# Nanobody variants against a loop-rich surface of a cytoplasmic protein

The target, a cytoplasmic protein or possibly one domain of it: MSHDDPAVTNPGLYRVMFENERVRVLEYRDEPGDRTRPHRHPDSVMVTLSAFRRRVSSGGHSVELALGAGEARWLGAQEHTGENIGDTATHGIFIELKEPGPASAGDGPAPLGPAPARP

The starting nanobody: ELQLVESGGGLVQAGGSLTVSCAASGFTGSTQLMGWSRQAPGKERELVAGIYSAGTTYYADTVKGRFTISRDNAKNTLYLQMNSLKPEDTAMYYCARVVFDDSRYRDSLYWGQGTQVTVSG

In silico complex, binder last:
């Protein structure tokens, strides 16, 4: 639904870099203190381009994370908000997958935020 | 009572400039995004400019370099400076505010009544 699409709900923070039948690639950039509207990611690979600290929230729950630049993390499909709680820009890329994964379909909800670096 | 009141619209010649303002009152939640949307007759409403809580701005491609969004937090007022106006900019301009309710984990979108901008020539 377009009303929960990150690029529609948060223009100027998410920008479409590339899209075909299999993937959509978004660039994300914000500044310390920016907070997104709620939005839904499909299963994605998140690649960090800067070091940053964020609070990711959904349904009354939140997690805080601090990541370095040059990390790649799995982001299971989820709806959330994010807030830059650090002192550097959040800058990253989301490679959104359009084909549902066989193992994650119908299983329980993905943990909030990107998965740990070592699966 | 939550209110967004636009002002400053009017008739202007092509190539001219105009500033529209939006005064807000009654808002107590965290504002995530303030913005200006426009709607021309027979067209969809289009977000033309936005400013996020920490000051990150967004501009639609059709207005980049000509329009500048700004705010005065002390006066709770949002501005849109429109330069190099074209007949295609003719529209009703609406102030919008997105407020996040932390207790309900949802946002709400509020609109003003709009102010008409008409560009002749």
């Amino acid at each position: 639904m377009s009303h929960d699409d990150p690029a529609v709900t948060n223009p100027g923070l998410y920008r479409v870099m590339f899209e075909n039948e299999r993937v959509r690639v978004l660039e994300y950039r914000d500044e310390p203190g920016d907070r997104t509207r709620p939005h839904r990611h499909p299963d994605s690979v998140m690649v960090t381009l800067s070091a940053f600290r964020r609070r990711v929230s959904s349904g009354g729950h939140s997690v805080e994370l601090a990541l370095g630049a040059g990390e790649a993390r799995w982001l299971g499909a989820q709806e959330h908000t994010g807030e830059n709680i650090g002192d550097t820009a959040t800058h990253g890329i989301f490679i959104e997958l359009k084909e549902p994964g066989p193992a994650s379909a119908g299983d329980g909800p993905a943990p909030l935020g990107p998965a740990p670096a070592r699966p | 009572e939550l209110q967004l009141v636009e002002s400053g619209g009017g008739l202007v010649q092509a190539g001219g400039s105009l500033t529209v303002s939006c005064a807000a009152s009654g808002f107590t939640g965290s504002t995530q995004l303030m913005g200006w949307s426009r709607q021309a007759p027979g067209k969809e409403r289009e977000l033309v400019a936005g400013i996020y809580s920490a000051g990150t701005t967004y501009y639609a491609d059709t207005v980049k370099g000509r329009f500048t969004i700004s705010r005065d937090n002390a006066k709770n007022t949002l501005y849109l400076q429109m330069n190099s106006l074209k007949p295609e900019d003719t529209a009703m301009y609406y102030c919008a505010r997105v407020v996040f309710d932390d207790s309900r984990y949802r946002d709400s979108l509020y609109w003003g009544q709009g102010t008409q901008v008409t560009v002749s020539g």

The site consisted mostly of loops. Target residues Asn10 to Leu13 lay against the nanobody's CDR2, as did Gly33 and Asp34. That second stretch continued through Arg35, Thr36, Arg37 and Pro38, presenting a basic surface to CDR1 and CDR3, while CDR3 also reached the loop around target Gly59.

All structures and effects on binding described here were computed rather than measured. Residues are numbered sequentially along each chain, not by an antibody scheme. Each step was made on the working design, the best variant up to that point, and compared with it.

## The CDR3 edge and the CDR2 face

The first step, Tyr105Gly, made the modelled interaction weaker. The binder's tyrosine had lain along target Ser57 to Gly60, and without it no reliable binding arrangement emerged. Glycine removes the ring and frees the backbone, so either lost surface or a looser CDR3 could have been responsible. The starting sequence remained the working design.

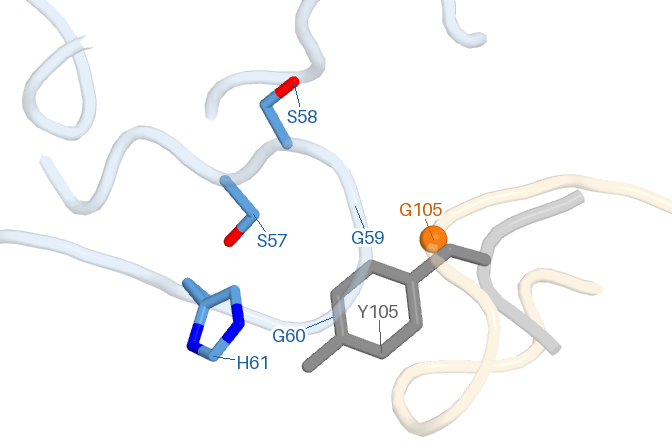
Tyr105Gly beside target Ser57 to His61, with the old side chain in gray, the new one in orange and target residues in blue. The close-ups each come from a single predicted structure, whose polar contacts are dashed; the text follows the consensus of the predictions, so the two can differ.

Ala54Ser + Asp102Ser scored far below the working design. Binder Ala54 had rested against target Gly33 and Asp34, hydrogen bonding to the latter through its backbone, and binder Asp102 had formed a salt bridge with target Arg35. The variant could not be placed with confidence, and the cost of the added hydroxyl could not be separated from that of the lost charge.

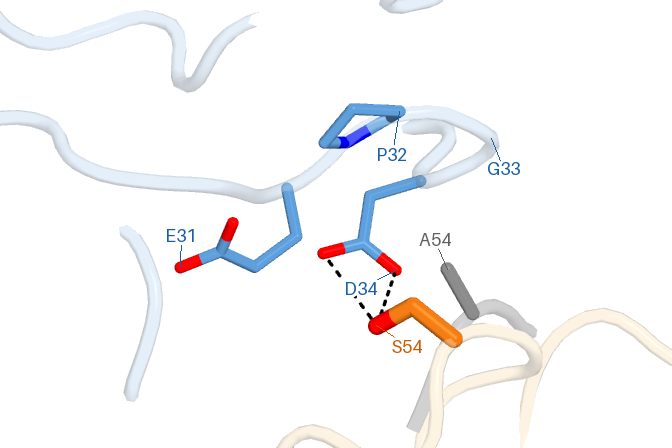
Ala54Ser with target Glu31, Pro32, Gly33 and Asp34.

The calculation strongly disfavored Tyr52Phe. The binder's tyrosine had sat against target Asn10 and Leu13 and formed a hydrogen bond with the backbone of Pro11. Phenylalanine keeps the ring and lacks only the hydroxyl, yet it gave no dependable complex. This suggested that the hydroxyl helped hold CDR2 in register with the loop.

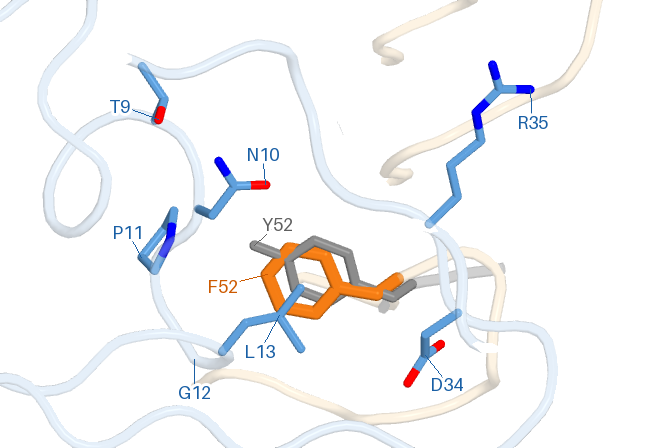
Tyr52Phe overlaid on the earlier pose, with target Thr9 to Leu13, Asp34 and Arg35.

Tyr58Leu + Val98Tyr was expected to be a much weaker binder. Binder Tyr58 had covered target Pro11 and Gly12, while Val98 in CDR3 had leaned on target Arg37. The pair removed a flat ring in one place and added a bulky one in another. Either might have spoiled the fit, and the variant's placement was too uncertain to tell which.

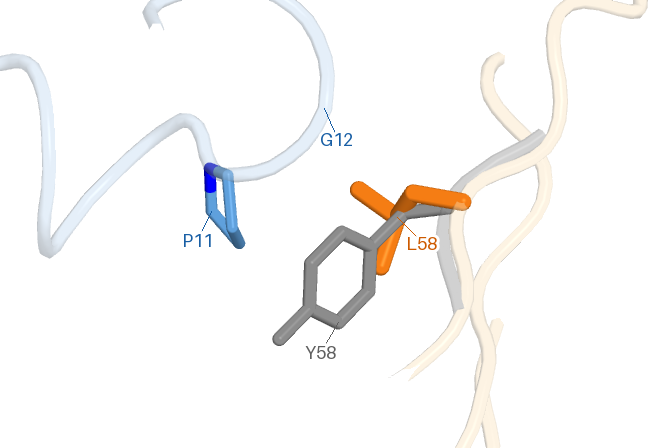
Tyr58Leu superimposed on the earlier pose near target Pro11 and Gly12.

With Ala54Gly, the modelled interaction became much stronger. The glycine kept the backbone hydrogen bond to target Asp34 and made a main-chain bond with target Gly33, and binder Gly55 now offered its backbone to Asp34 too. Binder Tyr52 shifted its hydrogen bond from target Pro11 to Gly12. Removing the methyl group probably let the CDR2 turn approach more closely or adopt a shape better suited to the carboxylate. This variant became the working design.

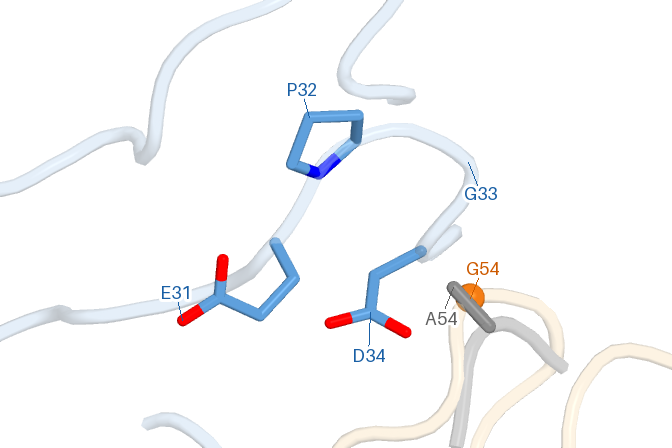
Ala54Gly next to target Glu31 to Asp34.

## Around target Arg35 and the flanks of CDR2

Gln32Glu + Tyr105Arg scored above the working design. In CDR1, Gln32 had contacted target Arg35 and Arg37 and hydrogen bonded to the backbone of Thr36; the glutamate instead lay against Arg35 and formed a salt bridge with it. Binder Tyr105, by then touching target Ser58, Gly59 and Thr81, gave way to an arginine that contacted only Gly59.

Meanwhile binder Asp102 lost its own salt bridge to Arg35, so the target arginine had effectively changed partners, and binder Tyr52 returned its hydrogen bond to target Pro11. The new charge pair was a plausible source of the gain, but neither mutation was tested alone. Both were carried forward.

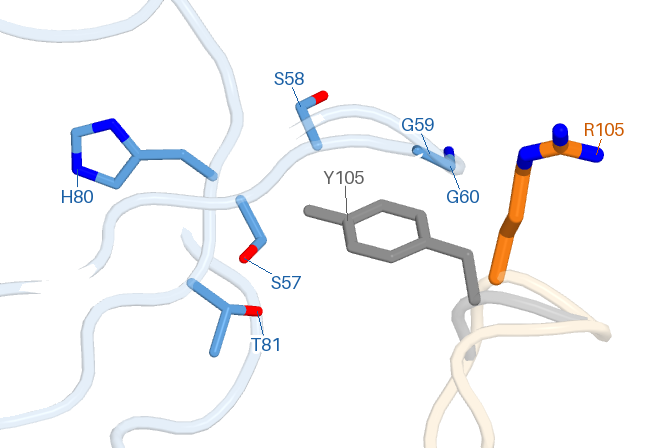
Tyr105Arg with target Ser57 to Gly60, His80 and Thr81.

Tyr58Met was inferior by the score. Methionine still touched target Pro11 and Gly12, although a flexible chain may cover a proline and its adjoining backbone less well than a flat ring. The salt bridge between binder Glu32 and target Arg35 also disappeared, so the effect may not have been purely local. The tyrosine stayed.

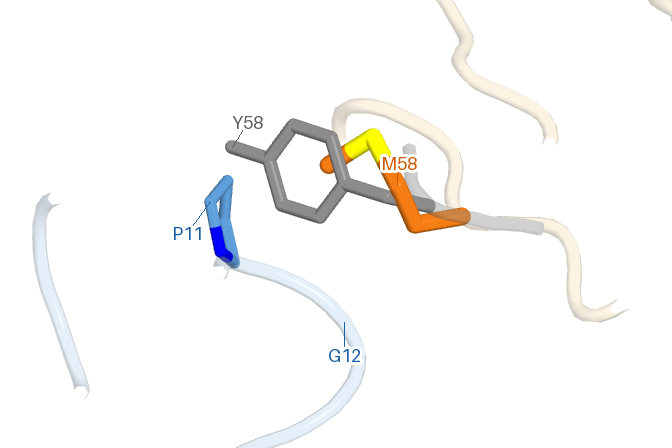
Tyr58Met beside target Pro11 and Gly12.

The next step, Ser53Gly + Thr57Ile, weakened the modelled interaction. Binder Ser53 had hydrogen bonded to the backbone of target Gly33 and Arg35, whereas glycine only brushed Gly33 and Asp34. Binder Thr57 had hardly reached target Gly12, and isoleucine found no lasting contact. Loss of the serine's bonds seemed the likelier cause, though the paired mutations left that unproven.

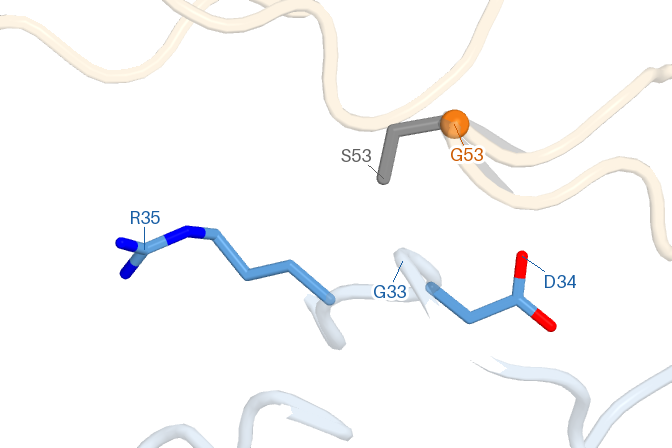
Ser53Gly with target Gly33, Asp34 and Arg35.

## CDR3 and the CDR2 turn along the arginine-bearing loop

Val98Ile fell far below the working design in the calculation. Isoleucine met target Arg37 as valine had, but contacts changed elsewhere. Binder Glu32 lost its salt bridge to target Arg35, and binder Tyr52 gave up target Asn10 and its hydrogen bond to Pro11 while moving against Gly12. A single extra carbon may have been enough to nudge the whole nanobody out of register.

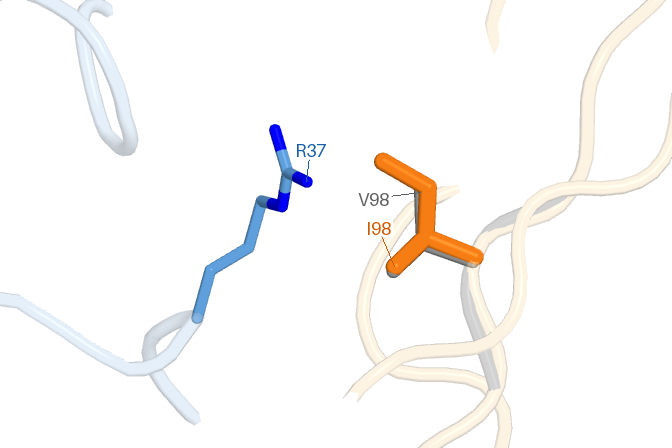
Val98Ile next to target Arg37.

For Phe100Trp + Asp107Gly, the prediction was a much weaker binder. Binder Phe100 had rested on target Arg35, and binder Asp107 had paired with target Arg37 while touching Pro38. The variant sat differently on the target, with the tryptophan against Arg15 and the glycine just grazing Gly12. These contacts belonged to another binding arrangement, suggesting that the altered CDR3 no longer supported the original one.

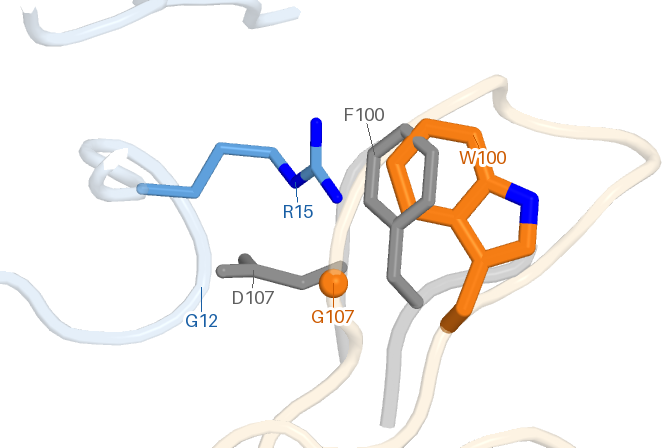
Phe100Trp + Asp107Gly with target Gly12 and Arg15, the old binder overlaid on the new pose.

Ser53Asn + Gly54Tyr was heavily disfavored by the calculation. Together, the binder's serine and glycine had hydrogen bonded to target Gly33, Asp34 and Arg35. With both enlarged, no convincing complex was obtained. Crowding of this close-fitting turn was a reasonable inference, though it could not be assigned to one residue.

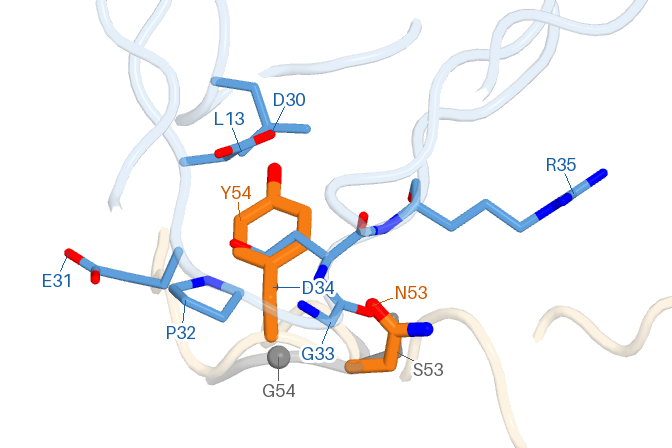
Ser53Asn + Gly54Tyr placed on the earlier pose, with target Leu13 and Asp30 to Arg35.

On its own, Phe100Trp scored below the working design. The larger ring stayed on target Arg35 and also reached Thr81, but binder Tyr52 lost target Asn10 and switched its hydrogen bond from Pro11 to Gly12. The extra contact apparently did not pay for the adjustment elsewhere. Because the penalty was milder than with Phe100Trp + Asp107Gly, removing the aspartate had probably added to that earlier loss.

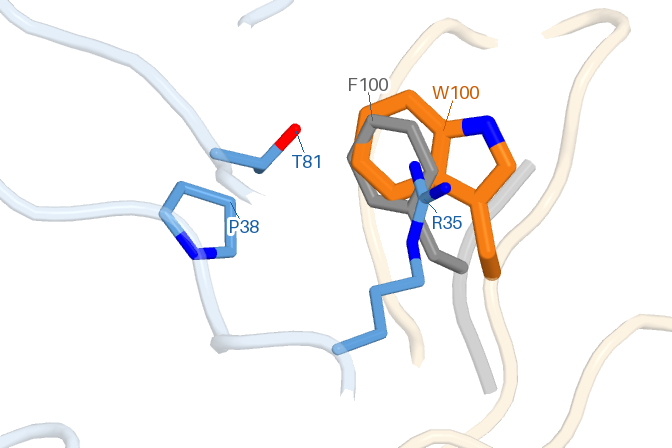
Phe100Trp among target Arg35, Pro38 and Thr81.

## CDR1 and CDR2 between target Pro11 and Arg35

Glu32Gln + Gly54Ser made the modelled interaction much weaker. The first mutation removed the charge that had paired with target Arg35, and the second put a side chain on the turn that bonded to target Asp34. No trustworthy placement resulted. Glutamine had been compatible with a well-defined complex earlier, which cast suspicion on the serine without isolating it.

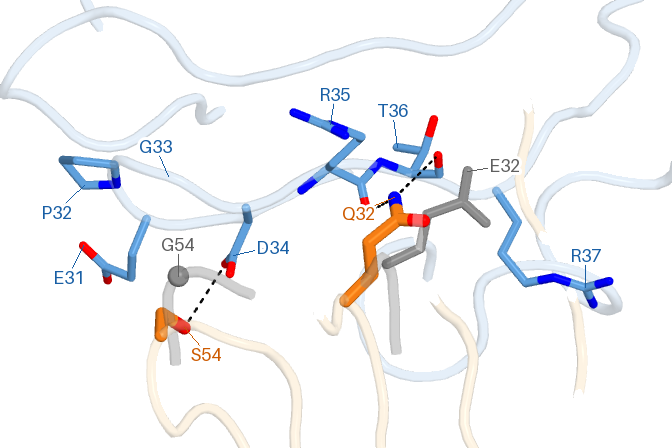
Glu32Gln + Gly54Ser along target Glu31 to Arg37.

Tyr52Thr was far inferior by the score. In the working design, the tyrosine touched target Asn10, Pro11, Leu13 and Asp34 and hydrogen bonded to the Pro11 backbone, thereby spanning two loops. Threonine has a hydroxyl too, but is presumably too short to deliver it there or fill the same space. The variant's position on the target remained unresolved.

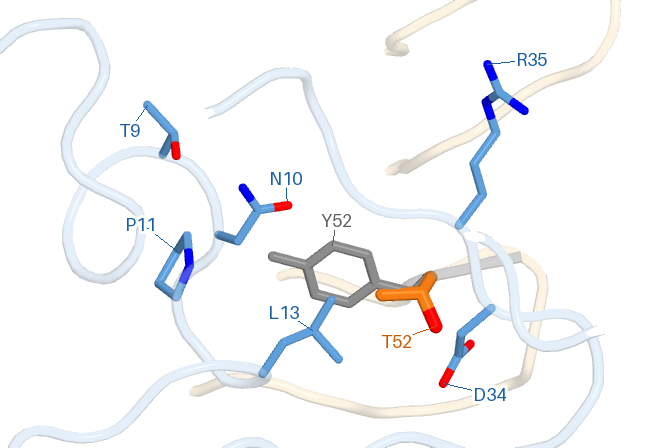
Tyr52Thr overlaid on the earlier pose, near target Asn10, Pro11, Leu13 and Asp34.

A much weaker binder was expected from Ser53Lys + Tyr58Arg. Long cationic side chains replaced both the serine that bonded to the target backbone and the ring over target Pro11 and Gly12. There was no reliable geometry to interpret. Bulk, lost contacts or repulsion between the lysine and target Arg35 could each have contributed.

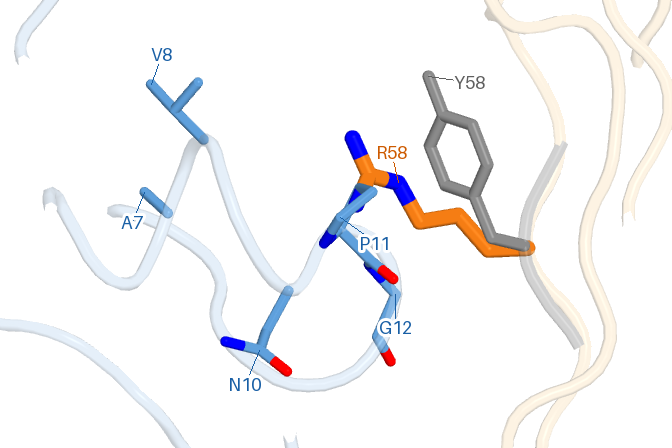
Tyr58Arg superimposed on the earlier pose, with target Ala7, Val8 and Asn10 to Gly12.

Gly54Glu scored far below the working design. The glycine backbone had bonded to target Asp34, and the mutation brought both bulk and a like charge toward that carboxylate. The model did not settle on a credible complex. Repulsion may have played a part, but since even alanine had ranked well below glycine, limited room or backbone geometry offered the more general explanation.

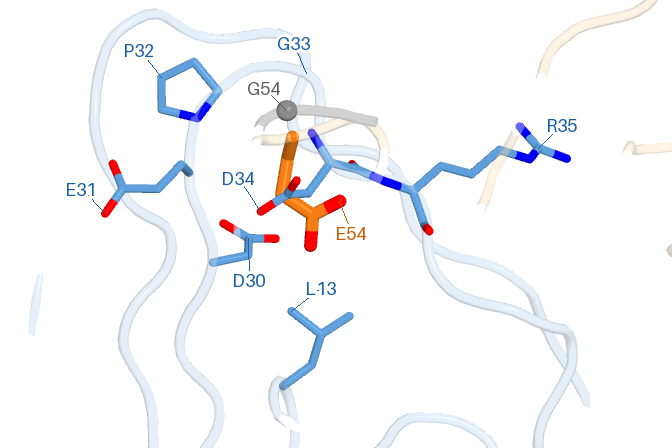
Gly54Glu placed on the earlier pose, with target Leu13 and Asp30 to Arg35.

The calculation strongly disfavored Tyr52Gly + Ser53Thr. This step deleted the ring between the target's Pro11 and Asp34 loops and added a methyl branch to the residue bonding with target Gly33 and Arg35. The binding arrangement became uncertain. Given the other replacements of binder Tyr52, its loss could have sufficed, so little could be concluded about threonine at position 53.

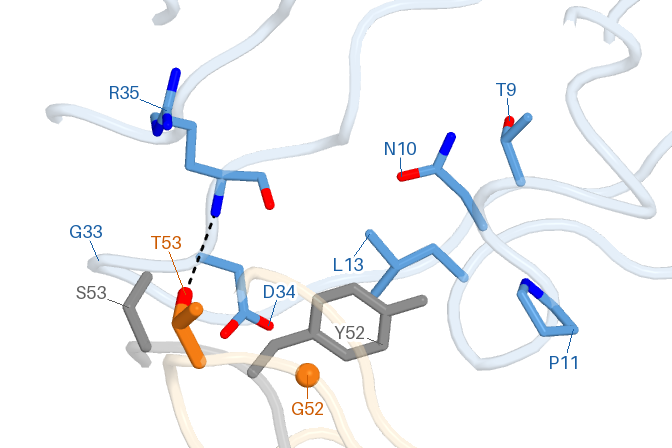
Tyr52Gly + Ser53Thr with target Thr9 to Pro11, Leu13 and Gly33 to Arg35.

## CDR3 at target Arg37

With Asp107Gln, the modelled interaction became much weaker. Glutamine stayed in contact with target Arg37 and Pro38 and hydrogen bonded to the backbone of Thr36, but could not reproduce the aspartate's salt bridge to Arg37. Binder Arg105 also lost touch with target Gly59. A neutral hydrogen bond seemed a poor substitute for a charge pair on this basic surface, and the aspartate was retained.

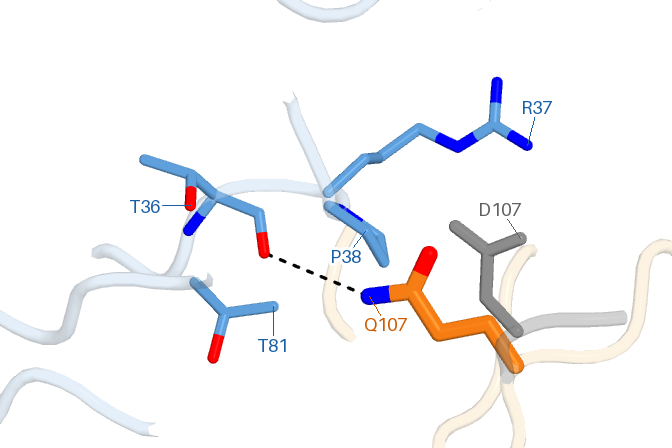
Asp107Gln with target Thr36, Arg37, Pro38 and Thr81.

## The interface as a whole

The best design in the series carried Gln32Glu + Ala54Gly + Tyr105Arg. It scored far above the start, and its interface was predicted with confidence.

Its sequence: ELQLVESGGGLVQAGGSLTVSCAASGFTGSTELMGWSRQAPGKERELVAGIYSGGTTYYADTVKGRFTISRDNAKNTLYLQMNSLKPEDTAMYYCARVVFDDSRRRDSLYWGQGTQVTVSG

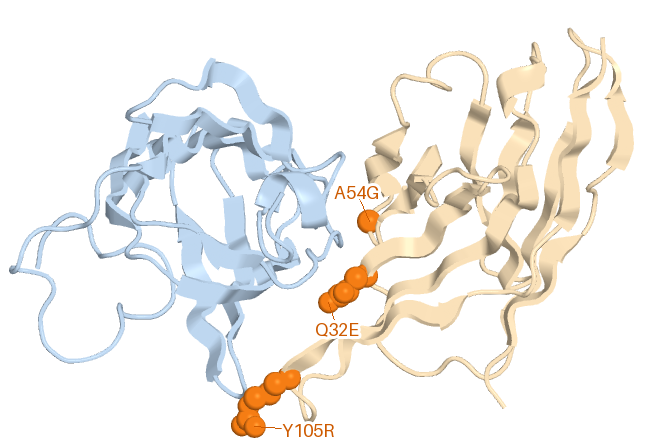
The whole final complex, with the target in pale blue, the binder in pale orange and side chains that differ from the start as orange spheres.

The predictions favored a binder whose CDR2 fitted closely against the target's Pro11 and Asp34 loops. That meant tyrosine at binder position 52, with both ring and hydroxyl, and glycine at 54, where the backbone joined Gly55 and Thr56 in hydrogen bonding to target Asp34. Tyrosine was preferred at 58, over target Pro11 and Gly12. A small hydrogen-bonding serine appeared to suit 53, although it was only ever changed alongside another residue.

Along the target's arginines, the predictions favored acidic side chains beside hydrophobic ones of limited size. Binder Asp107 and Val98 met target Arg37, while binder Glu32 and Phe100 met target Arg35. Glu32 and Arg105 were supported only as a pair, and position 105 fared better with tyrosine than with glycine.

The changes to avoid, by these calculations, were adding a side chain at binder position 54, replacing Tyr52 or Tyr58, neutralizing Asp107, and enlarging Val98 or Phe100. Even conservative mutations, a hydroxyl removed at 52 or a carbon added at 98, carried large predicted penalties on this surface.